# Mutating a minibinder against YhbY

The target is the ribosome assembly RNA-binding protein YhbY from Bacillota.

Target sequence: MLTGKQRAYLKSMANKMEPVFQIGKNGLTDNFLKQVEDYLEANELVKIKVLKNSLLDASDMAHEIADAIGAEFVQSLGNKFVLYKESKNNKKIQLP

Starting binder sequence: MSLEEVVREVARKFLGDEDAEVFLAARNDIEEYEKNKEEFRKARRRLIRAAKKALKEESNPEDRARYEIAKLVAQMRWEKAEELAARL

Predicted complex (target, then binder):
């Protein structure tokens, strides 16, 4: 689990990021989860947007995805959230 | 047994009738979701927690499958829930 300092550091990195994934009415498919996990292996940090008409809550989705793929929750703000997962082969982020 | 029947039965068992209806009404209806957003979120979290606890204690395969299906639906893993329901 991230410390408060580590989470704050990742939030500052995430502030300027644009979402690269969207979650819609299909929920959390296995294919979607795999795509997010692969993205995190390459990049370690991801921002995801929950579509307004999806019947989904961004905070709830963030925690469910983090649990499913072994990622860490960083931030949920509005309809967007940020996840972190240390890469095995492409480490880029040095946490404080 | 249909996915909807399983979810209804398990939700009523773990949440009671009133909170189960909040969950059931809002899960597929944007207008009901917007009316009861916070109560729906509470019901969803309670259902997940209750199903996880029951799965630790339940040995009956059919009951375990029903609890697992309801948990997956509450977790918004609808595709996986349908796959499991098709085997019942």
């Amino acid at each position: 689990m991230l410390t408060g300092k580590q989470r704050a550091y990742l939030k500052s990195m995430a502030n300027k990021m644009e979402p690269v994934f969207q979650i819609g009415k299909n929920g959390l498919t296995d294919n979607f989860l795999k795509q997010v996990e692969d993205y995190l292996e390459a990049n370690e940090l991801v921002k995801i947007k929950v579509l307004k008409n999806s019947l989904l809550d961004a905070s709830d989705m963030a925690h469910e995805i983090a649990d499913a793929i072994g990622a860490e929750f960083v931030q949920s703000l509005g309809n967007k959230f940020v996840l972190y997962k240390e890469s095995k082969n492409n480490k880029k982020i040095q946490l404080p | 047994m249909s996915l909807e029947e399983v979810v209804r039965e398990v939700a009523r068992k773990f949440l009671g009738d009133e909170d189960a209806e909040v969950f059931l009404a809002a899960r597929n209806d944007i207008e009901e979701y917007e009316k009861n957003k916070e109560e729906f979120r509470k019901a969803r979290r309670r259902l997940i927690r209750a199903a996880k606890k029951a799965l630790k204690e339940e040995s009956n395969p059919e009951d375990r499958a029903r609890y697992e299906i309801a948990k997956l639906v509450a977790q918004m893993r609808w595709e996986k829930a349908e796959e499991l329901a098709a085997r019942l």

Every structure and every effect on binding described here is a computational prediction, not a measurement.

## 1. Ile30 to Pro and Trp78 to Arg

With the starting binder as the template, mutating Ile30 to Pro and Trp78 to Arg gives a poorer predicted binder. In the template, Ile30 in helix 3 grazes target Leu55, and Trp78 in helix 5 rests against target Asn26. The mutant cannot be placed reliably on the target. Exchanging a broad aromatic ring for a flexible, charged side chain may cost packing, but this pair does not separate the two effects. The template is unchanged.

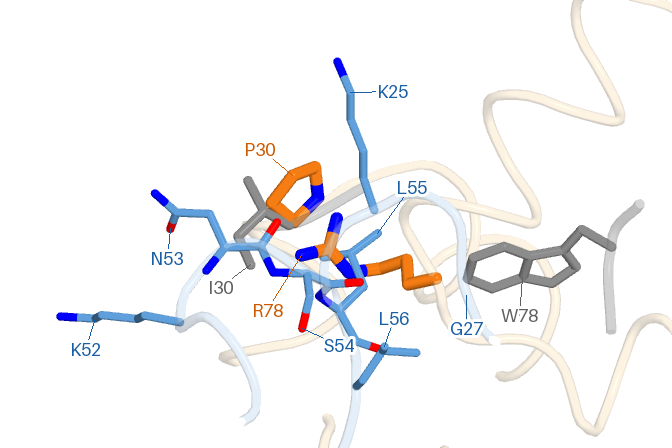
Trp78 to Arg and Ile30 to Pro, overlaid on the template's pose, with old side chains in gray, new ones in orange and target residues, including Gly27, Leu55 and Leu56, in blue. Only one of the repeated predictions is pictured each time, with dashes for its possible hydrogen bonds; the text follows the consensus of the predictions, so the two can differ.

## 2. Arg27 to Ile and Trp78 to Tyr

Changing Arg27 to Ile and Trp78 to Tyr leaves predicted binding about the same. Position 27, in helix 2, only brushes target Leu55 with either side chain. Tyr78 lies against target Gly27, whereas tryptophan lies against neighboring Asn26, suggesting that another aromatic ring can cover this loop. Neither mutation is kept.

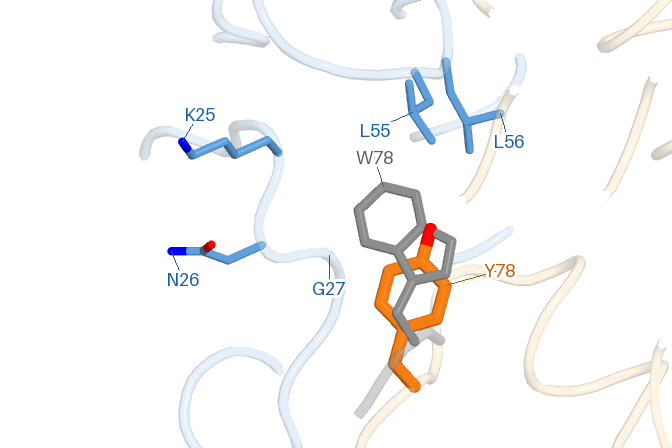
Trp78 to Tyr beside target Lys25, Asn26 and Gly27.

## 3. Arg41 to Thr and Arg77 to Thr

The calculation disfavors the mutant combining Arg41 to Thr with Arg77 to Thr. In the template, Arg41 in helix 3 meets target Asp57, while the loop residue Arg77 lies along target Leu28 and Leu33 and forms a salt bridge to target Asp30. Arginine offers both a long aliphatic stem and a charged tip. Threonine has neither, which may explain why no dependable binding mode emerges.

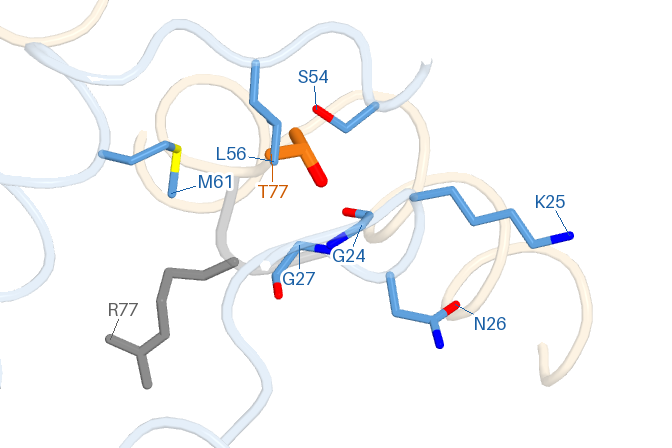
Arg77 to Thr, superimposed on the template's pose, with target Asn26, Gly27, Leu56 and Met61.

## 4. Ile30 to Pro and Ala50 to Leu

Mutating Ile30 to Pro and Ala50 to Leu produces a better predicted binder. Pro30 settles against target Leu55, which isoleucine hardly reaches. It sits at the start of helix 3, where proline is usually well tolerated. Position 50, farther along that helix, has no lasting target contact before or after. A close approach between the negative charges of binder Glu79 and target Asp30 also disappears.

Either mutation could be responsible, and both enter the template. Since Pro30 is acceptable here, Arg78 becomes the likelier liability in mutant 1.

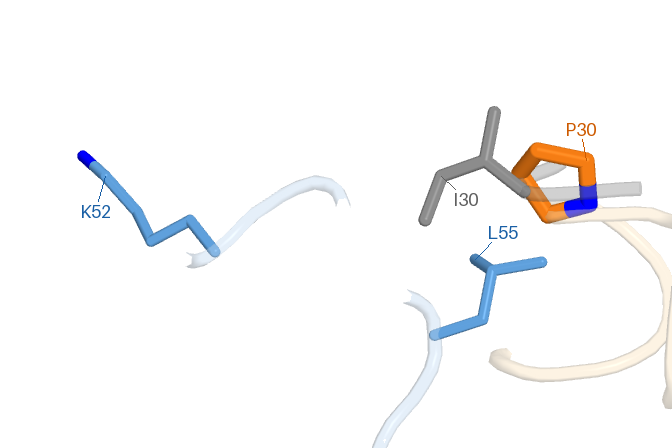
Ile30 to Pro next to target Lys52 and Leu55.

## 5. Ile48 to Val and Arg77 to Gln

The mutant carrying Ile48 to Val and Arg77 to Gln is a poorer predicted binder. Ile48 in helix 3 has only marginal contact with target Glu64, whereas Arg77 pairs with target Asp30 and leans on target Leu33. Glutamine retains some length but no charge, so the missing salt bridge is a plausible cause, although the mutant's placement is too uncertain to confirm it.

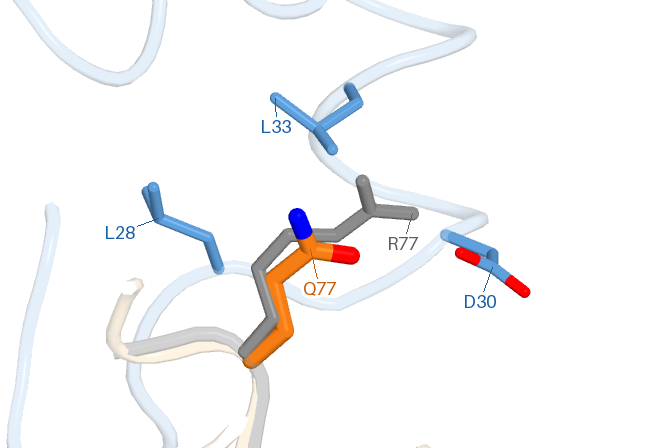
Arg77 to Gln among target Leu28, Asp30 and Leu33.

## 6. Arg44 to Met and Gln75 to Pro

Together, Arg44 to Met and Gln75 to Pro are strongly disfavored by the calculation. Arg44 in helix 3 makes salt bridges to target Asp60 and Glu64, and Gln75 in helix 4 rests against the same glutamate. The mutant yields no trustworthy complex. Methionine removes a charge, while proline may distort the backbone just before binder Met76, which hydrogen bonds to target Leu28. This mutant alone cannot distinguish the two explanations.

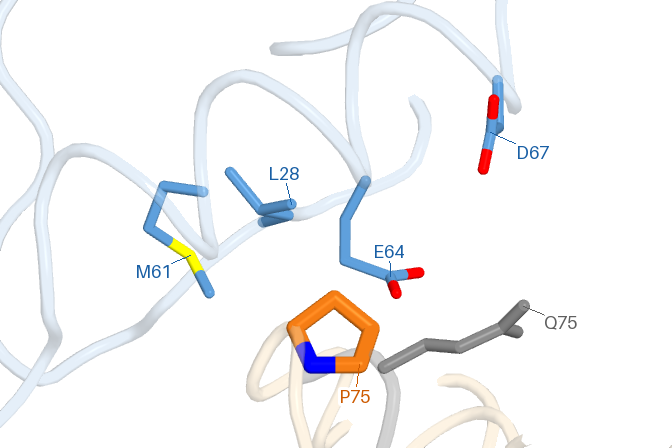
Gln75 to Pro near target Leu28, Met61, Glu64 and Asp67.

## 7. Pro30 to Val and Arg41 to Asp

Changing Pro30 to Val and Arg41 to Asp makes a much poorer predicted binder. In the current template, Pro30 sits against target Leu55, and Arg41 both touches target Asp57 and forms a salt bridge with it. The mutant finds no settled position. Aspartate would face another aspartate, so repulsion is a reasonable inference, though losing the proline may contribute.

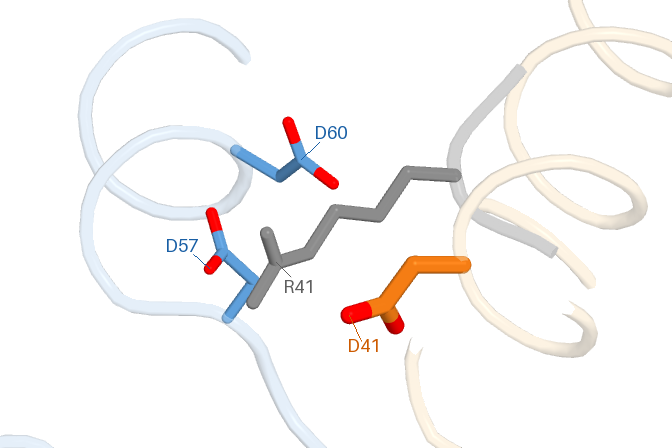
Arg41 to Asp with target Asp57 and Asp60.

## 8. Pro30 to Ala and Met76 to Leu

The combination of Pro30 to Ala and Met76 to Leu is disfavored by the calculation. Ala30 keeps only a trace of proline's contact with target Leu55. In the binder's loop, Leu76 preserves the backbone hydrogen bond to target Leu28 and the packing against target Leu56, Met61 and Glu64, and now presses on Leu28 as well. Elsewhere, binder Arg41 loses its packing against target Asp57. The losses along helix 3 may outweigh the added contact, or branched leucine may fit less comfortably.

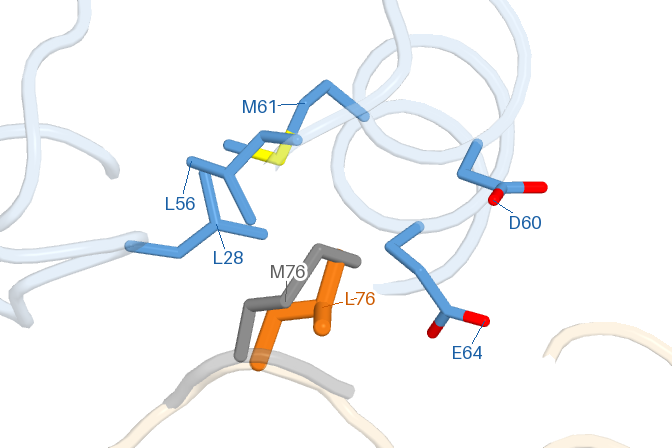
Met76 to Leu amid target Leu28, Leu56, Met61 and Glu64.

## 9. Asp29 to Val and Glu79 to Ser

With Asp29 to Val and Glu79 to Ser, the design is a poorer predicted binder. The loop residue Asp29 skims target Leu55, but valine makes no persistent contact. Glu79 in helix 5 lies against target Thr29, which the shorter serine scarcely reaches. These small losses at the interface may add up.

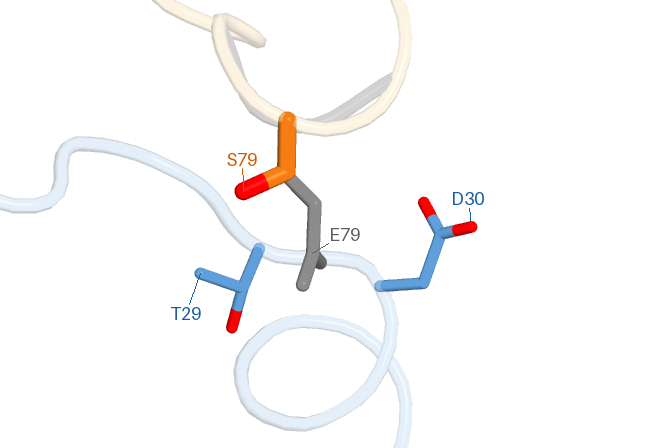
Glu79 to Ser beside target Thr29 and Asp30.

## 10. Tyr33 to Val and Arg41 to Glu

The calculation strongly disfavors Tyr33 to Val paired with Arg41 to Glu. In the template, these helix 3 residues engage neighboring parts of one target loop: Tyr33 covers target Leu55, and Arg41 pairs with target Asp57. Valine offers less surface to the leucine and glutamate reverses the charge. Either could account for the lack of a well-defined complex.

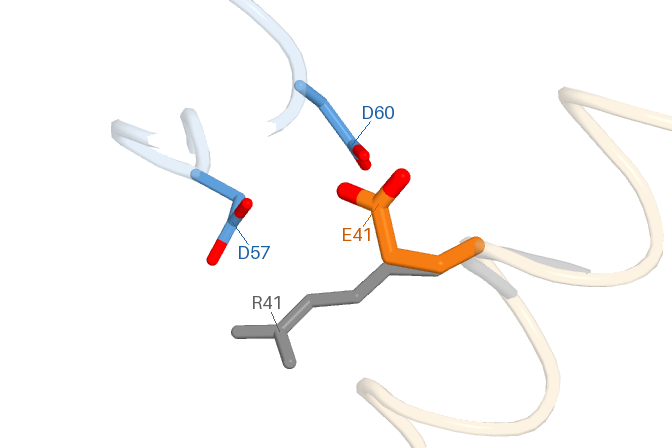
Arg41 to Glu, placed on the template's pose, opposite target Asp57 and Asp60.

## 11. Ala26 to Val and Arg41 to Glu

Mutating Ala26 to Val and Arg41 to Glu gives a far poorer predicted binder. Again the binding mode is unresolved. Ala26 in helix 2 has only a glancing contact with target Leu55, so suspicion falls on replacing Arg41's salt bridge to target Asp57 with like charges. An acid at position 41 has now fared badly alongside three different mutations.

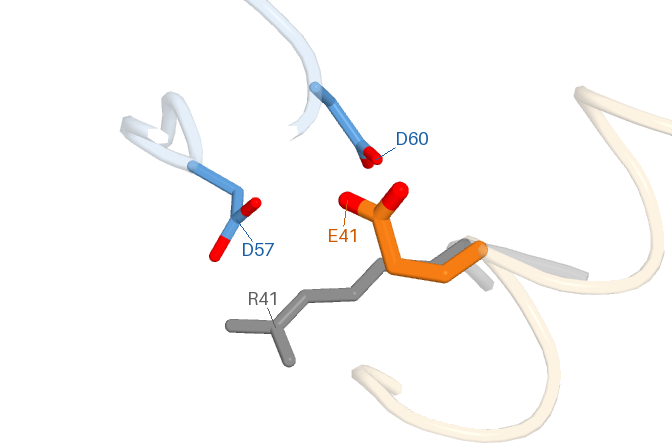
Arg41 to Glu near target Asp57 and Asp60, with the mutant aligned to the template's pose.

## 12. Arg45 to Met and Arg77 to Val

The pair Arg45 to Met and Arg77 to Val is heavily disfavored by the calculation. Arg45 in helix 3 forms a salt bridge with target Asp60, and Arg77 forms one with target Asp30 while contacting target Leu33. Neither replacement can pair with an acid. Removing charges from separate parts of the interface probably explains why the mutant has no convincing placement.

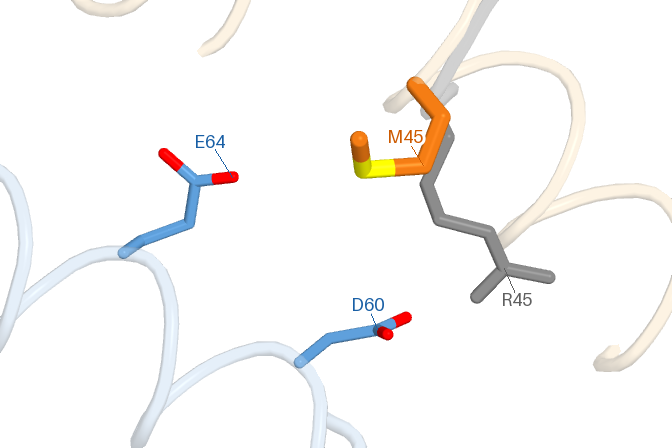
Arg45 to Met, overlaid on the template's pose, with target Asp60 and Glu64.

## 13. Asn28 to Thr and Lys52 to Gly

The calculation is essentially indifferent to Asn28 to Thr combined with Lys52 to Gly. Loop position 28 grazes target Leu55 in both designs. Gly52 in helix 3 gives up the lysine's salt bridge to target Asp67, suggesting that this pairing contributes little, as is common for exposed salt bridges. The template stays as it is.

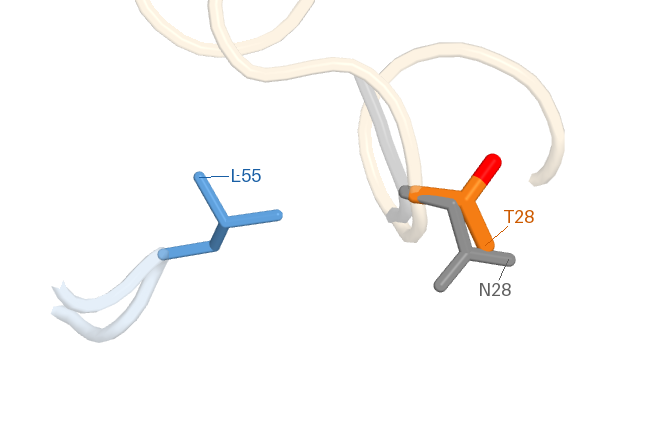
Asn28 to Thr next to target Leu55.

## 14. Arg41 to Leu and Trp78 to Arg

Changing Arg41 to Leu and Trp78 to Arg yields a much poorer predicted binder. Leucine cannot reproduce Arg41's salt bridge to target Asp57, and arginine lacks the wide ring that Trp78 lays across target Asn26, Gly27 and Leu56 in this template. The mutant's contacts cannot be read reliably, but both losses are plausible causes given the earlier mutants at these positions.

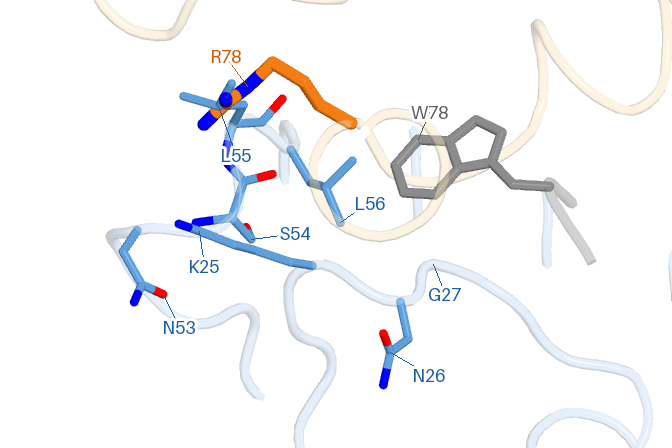
Trp78 to Arg, superimposed on the template's pose, near target Asn26, Gly27 and Leu56.

## 15. Arg27 to Lys and Met76 to Ala

The mutant carrying Arg27 to Lys and Met76 to Ala is a far better predicted binder. Lys27, like arginine, only brushes target Leu55. Ala76 keeps the backbone hydrogen bond to target Leu28 and still nestles against target Leu56 and Met61. Neither it nor binder Gln75 now packs against target Glu64, and binder Glu83 comes near the like charge of target Asp30.

These contacts do not readily explain so large a gain. A small side chain at position 76 may let the loop seat more easily than methionine or leucine does, but that mutation is not tested alone. Both mutations pass into the template.

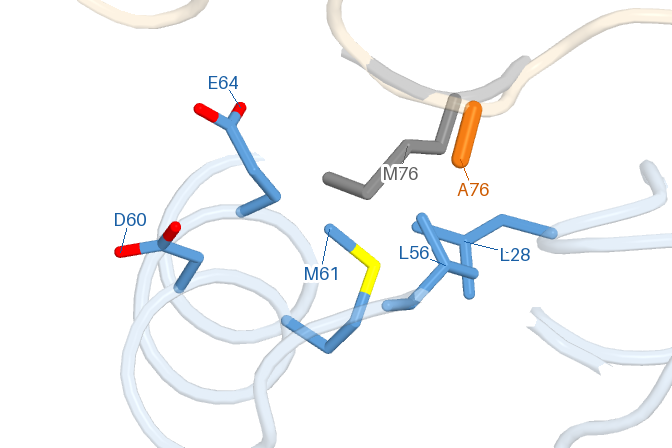
Met76 to Ala among target Leu28, Leu56, Met61 and Glu64.

## 16. Glu39 to Arg and Arg44 to Met

The combination of Glu39 to Arg and Arg44 to Met is favored by the calculation. Met44 stays against target Asp60 but gives up arginine's salt bridges to target Asp60 and Glu64. Position 39, also in helix 3, makes no stable target contact in either form, though its charge reversal may help at a distance from this acidic surface.

Both mutations join the template. Arg44's salt bridges appear dispensable in this setting, which points to Pro75 as the likelier problem in mutant 6.

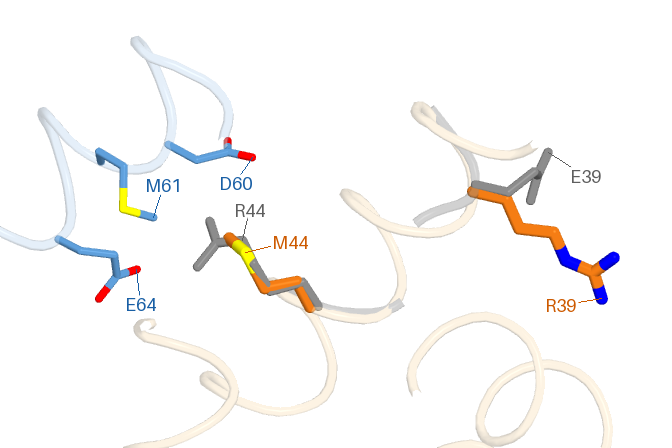
Arg44 to Met and Glu39 to Arg, with target Asp60, Met61 and Glu64.

## 17. Ala26 to Leu and Lys27 to Asn

Mutating Ala26 to Leu and Lys27 to Asn makes a far poorer predicted binder. Leu26 loses alanine's faint contact with target Leu55, while Asn27 grazes it much as lysine does. Binder Tyr33 even gains a hydrogen bond to that leucine's backbone. The contacts leave the large decline unexplained, and neither helix 2 mutation is retained.

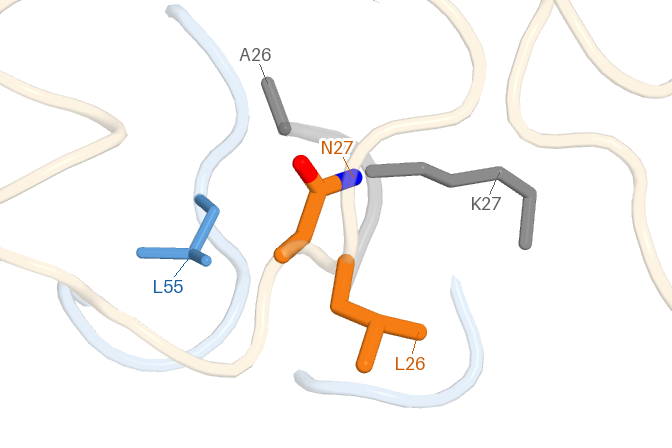
Lys27 to Asn and Ala26 to Leu near target Leu55, with the template overlaid on the mutant's pose.

## The final design and what the target wants

The best design is mutant 16, a far better predicted binder than the start, with a confidently modelled interface. It carries Arg27 to Lys, Ile30 to Pro, Glu39 to Arg, Arg44 to Met, Ala50 to Leu and Met76 to Ala.

Final binder sequence: MSLEEVVREVARKFLGDEDAEVFLAAKNDPEEYEKNKERFRKAMRRLIRLAKKALKEESNPEDRARYEIAKLVAQARWEKAEELAARL

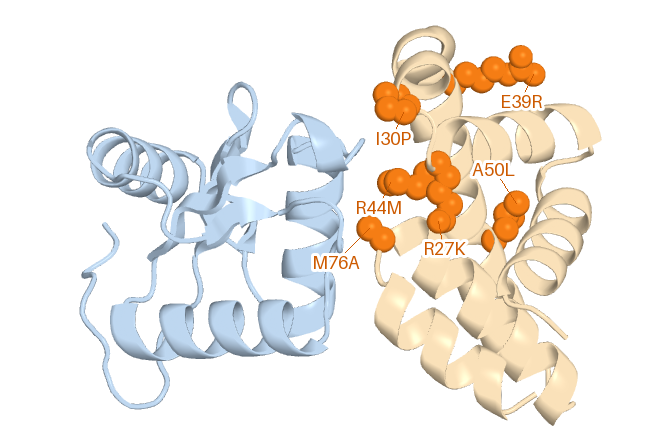
The final complex, with the target in pale blue, the binder in pale orange and side chains that differ from the start as orange spheres.

Along binder helix 3, the predictions favor nonpolar packing followed by positive charge. Pro30 and Tyr33 present rings to target Leu55. Arg41 pairs with target Asp57 and Asp60, and Arg45 with target Asp60. Not every salt bridge seems necessary: methionine serves at position 44, and the link from Lys52 to target Asp67 appears optional.

Around the loop between binder helices 4 and 5, the predictions favor a small residue at position 76, whose backbone bonds to target Leu28. Beside it, Gln75 hydrogen bonds to target Glu64. Position 77 is best left as arginine, spanning target Leu28, Leu33 and Asp30, and position 78 as an aromatic residue against target Asn26 or Gly27. Binder Glu79 has the length to reach target Thr29, and binder Lys80 pairs with target Asp30.

The predictions disfavor mutants that replace Arg41 with an acidic or neutral residue, remove the charge at 45 or 77, put proline at 75 or arginine at 78, or reduce packing on target Leu55. Because the mutations come in pairs, the firmest lessons are those that recur: keep arginine at binder positions 41 and 77, and an aromatic ring at 78.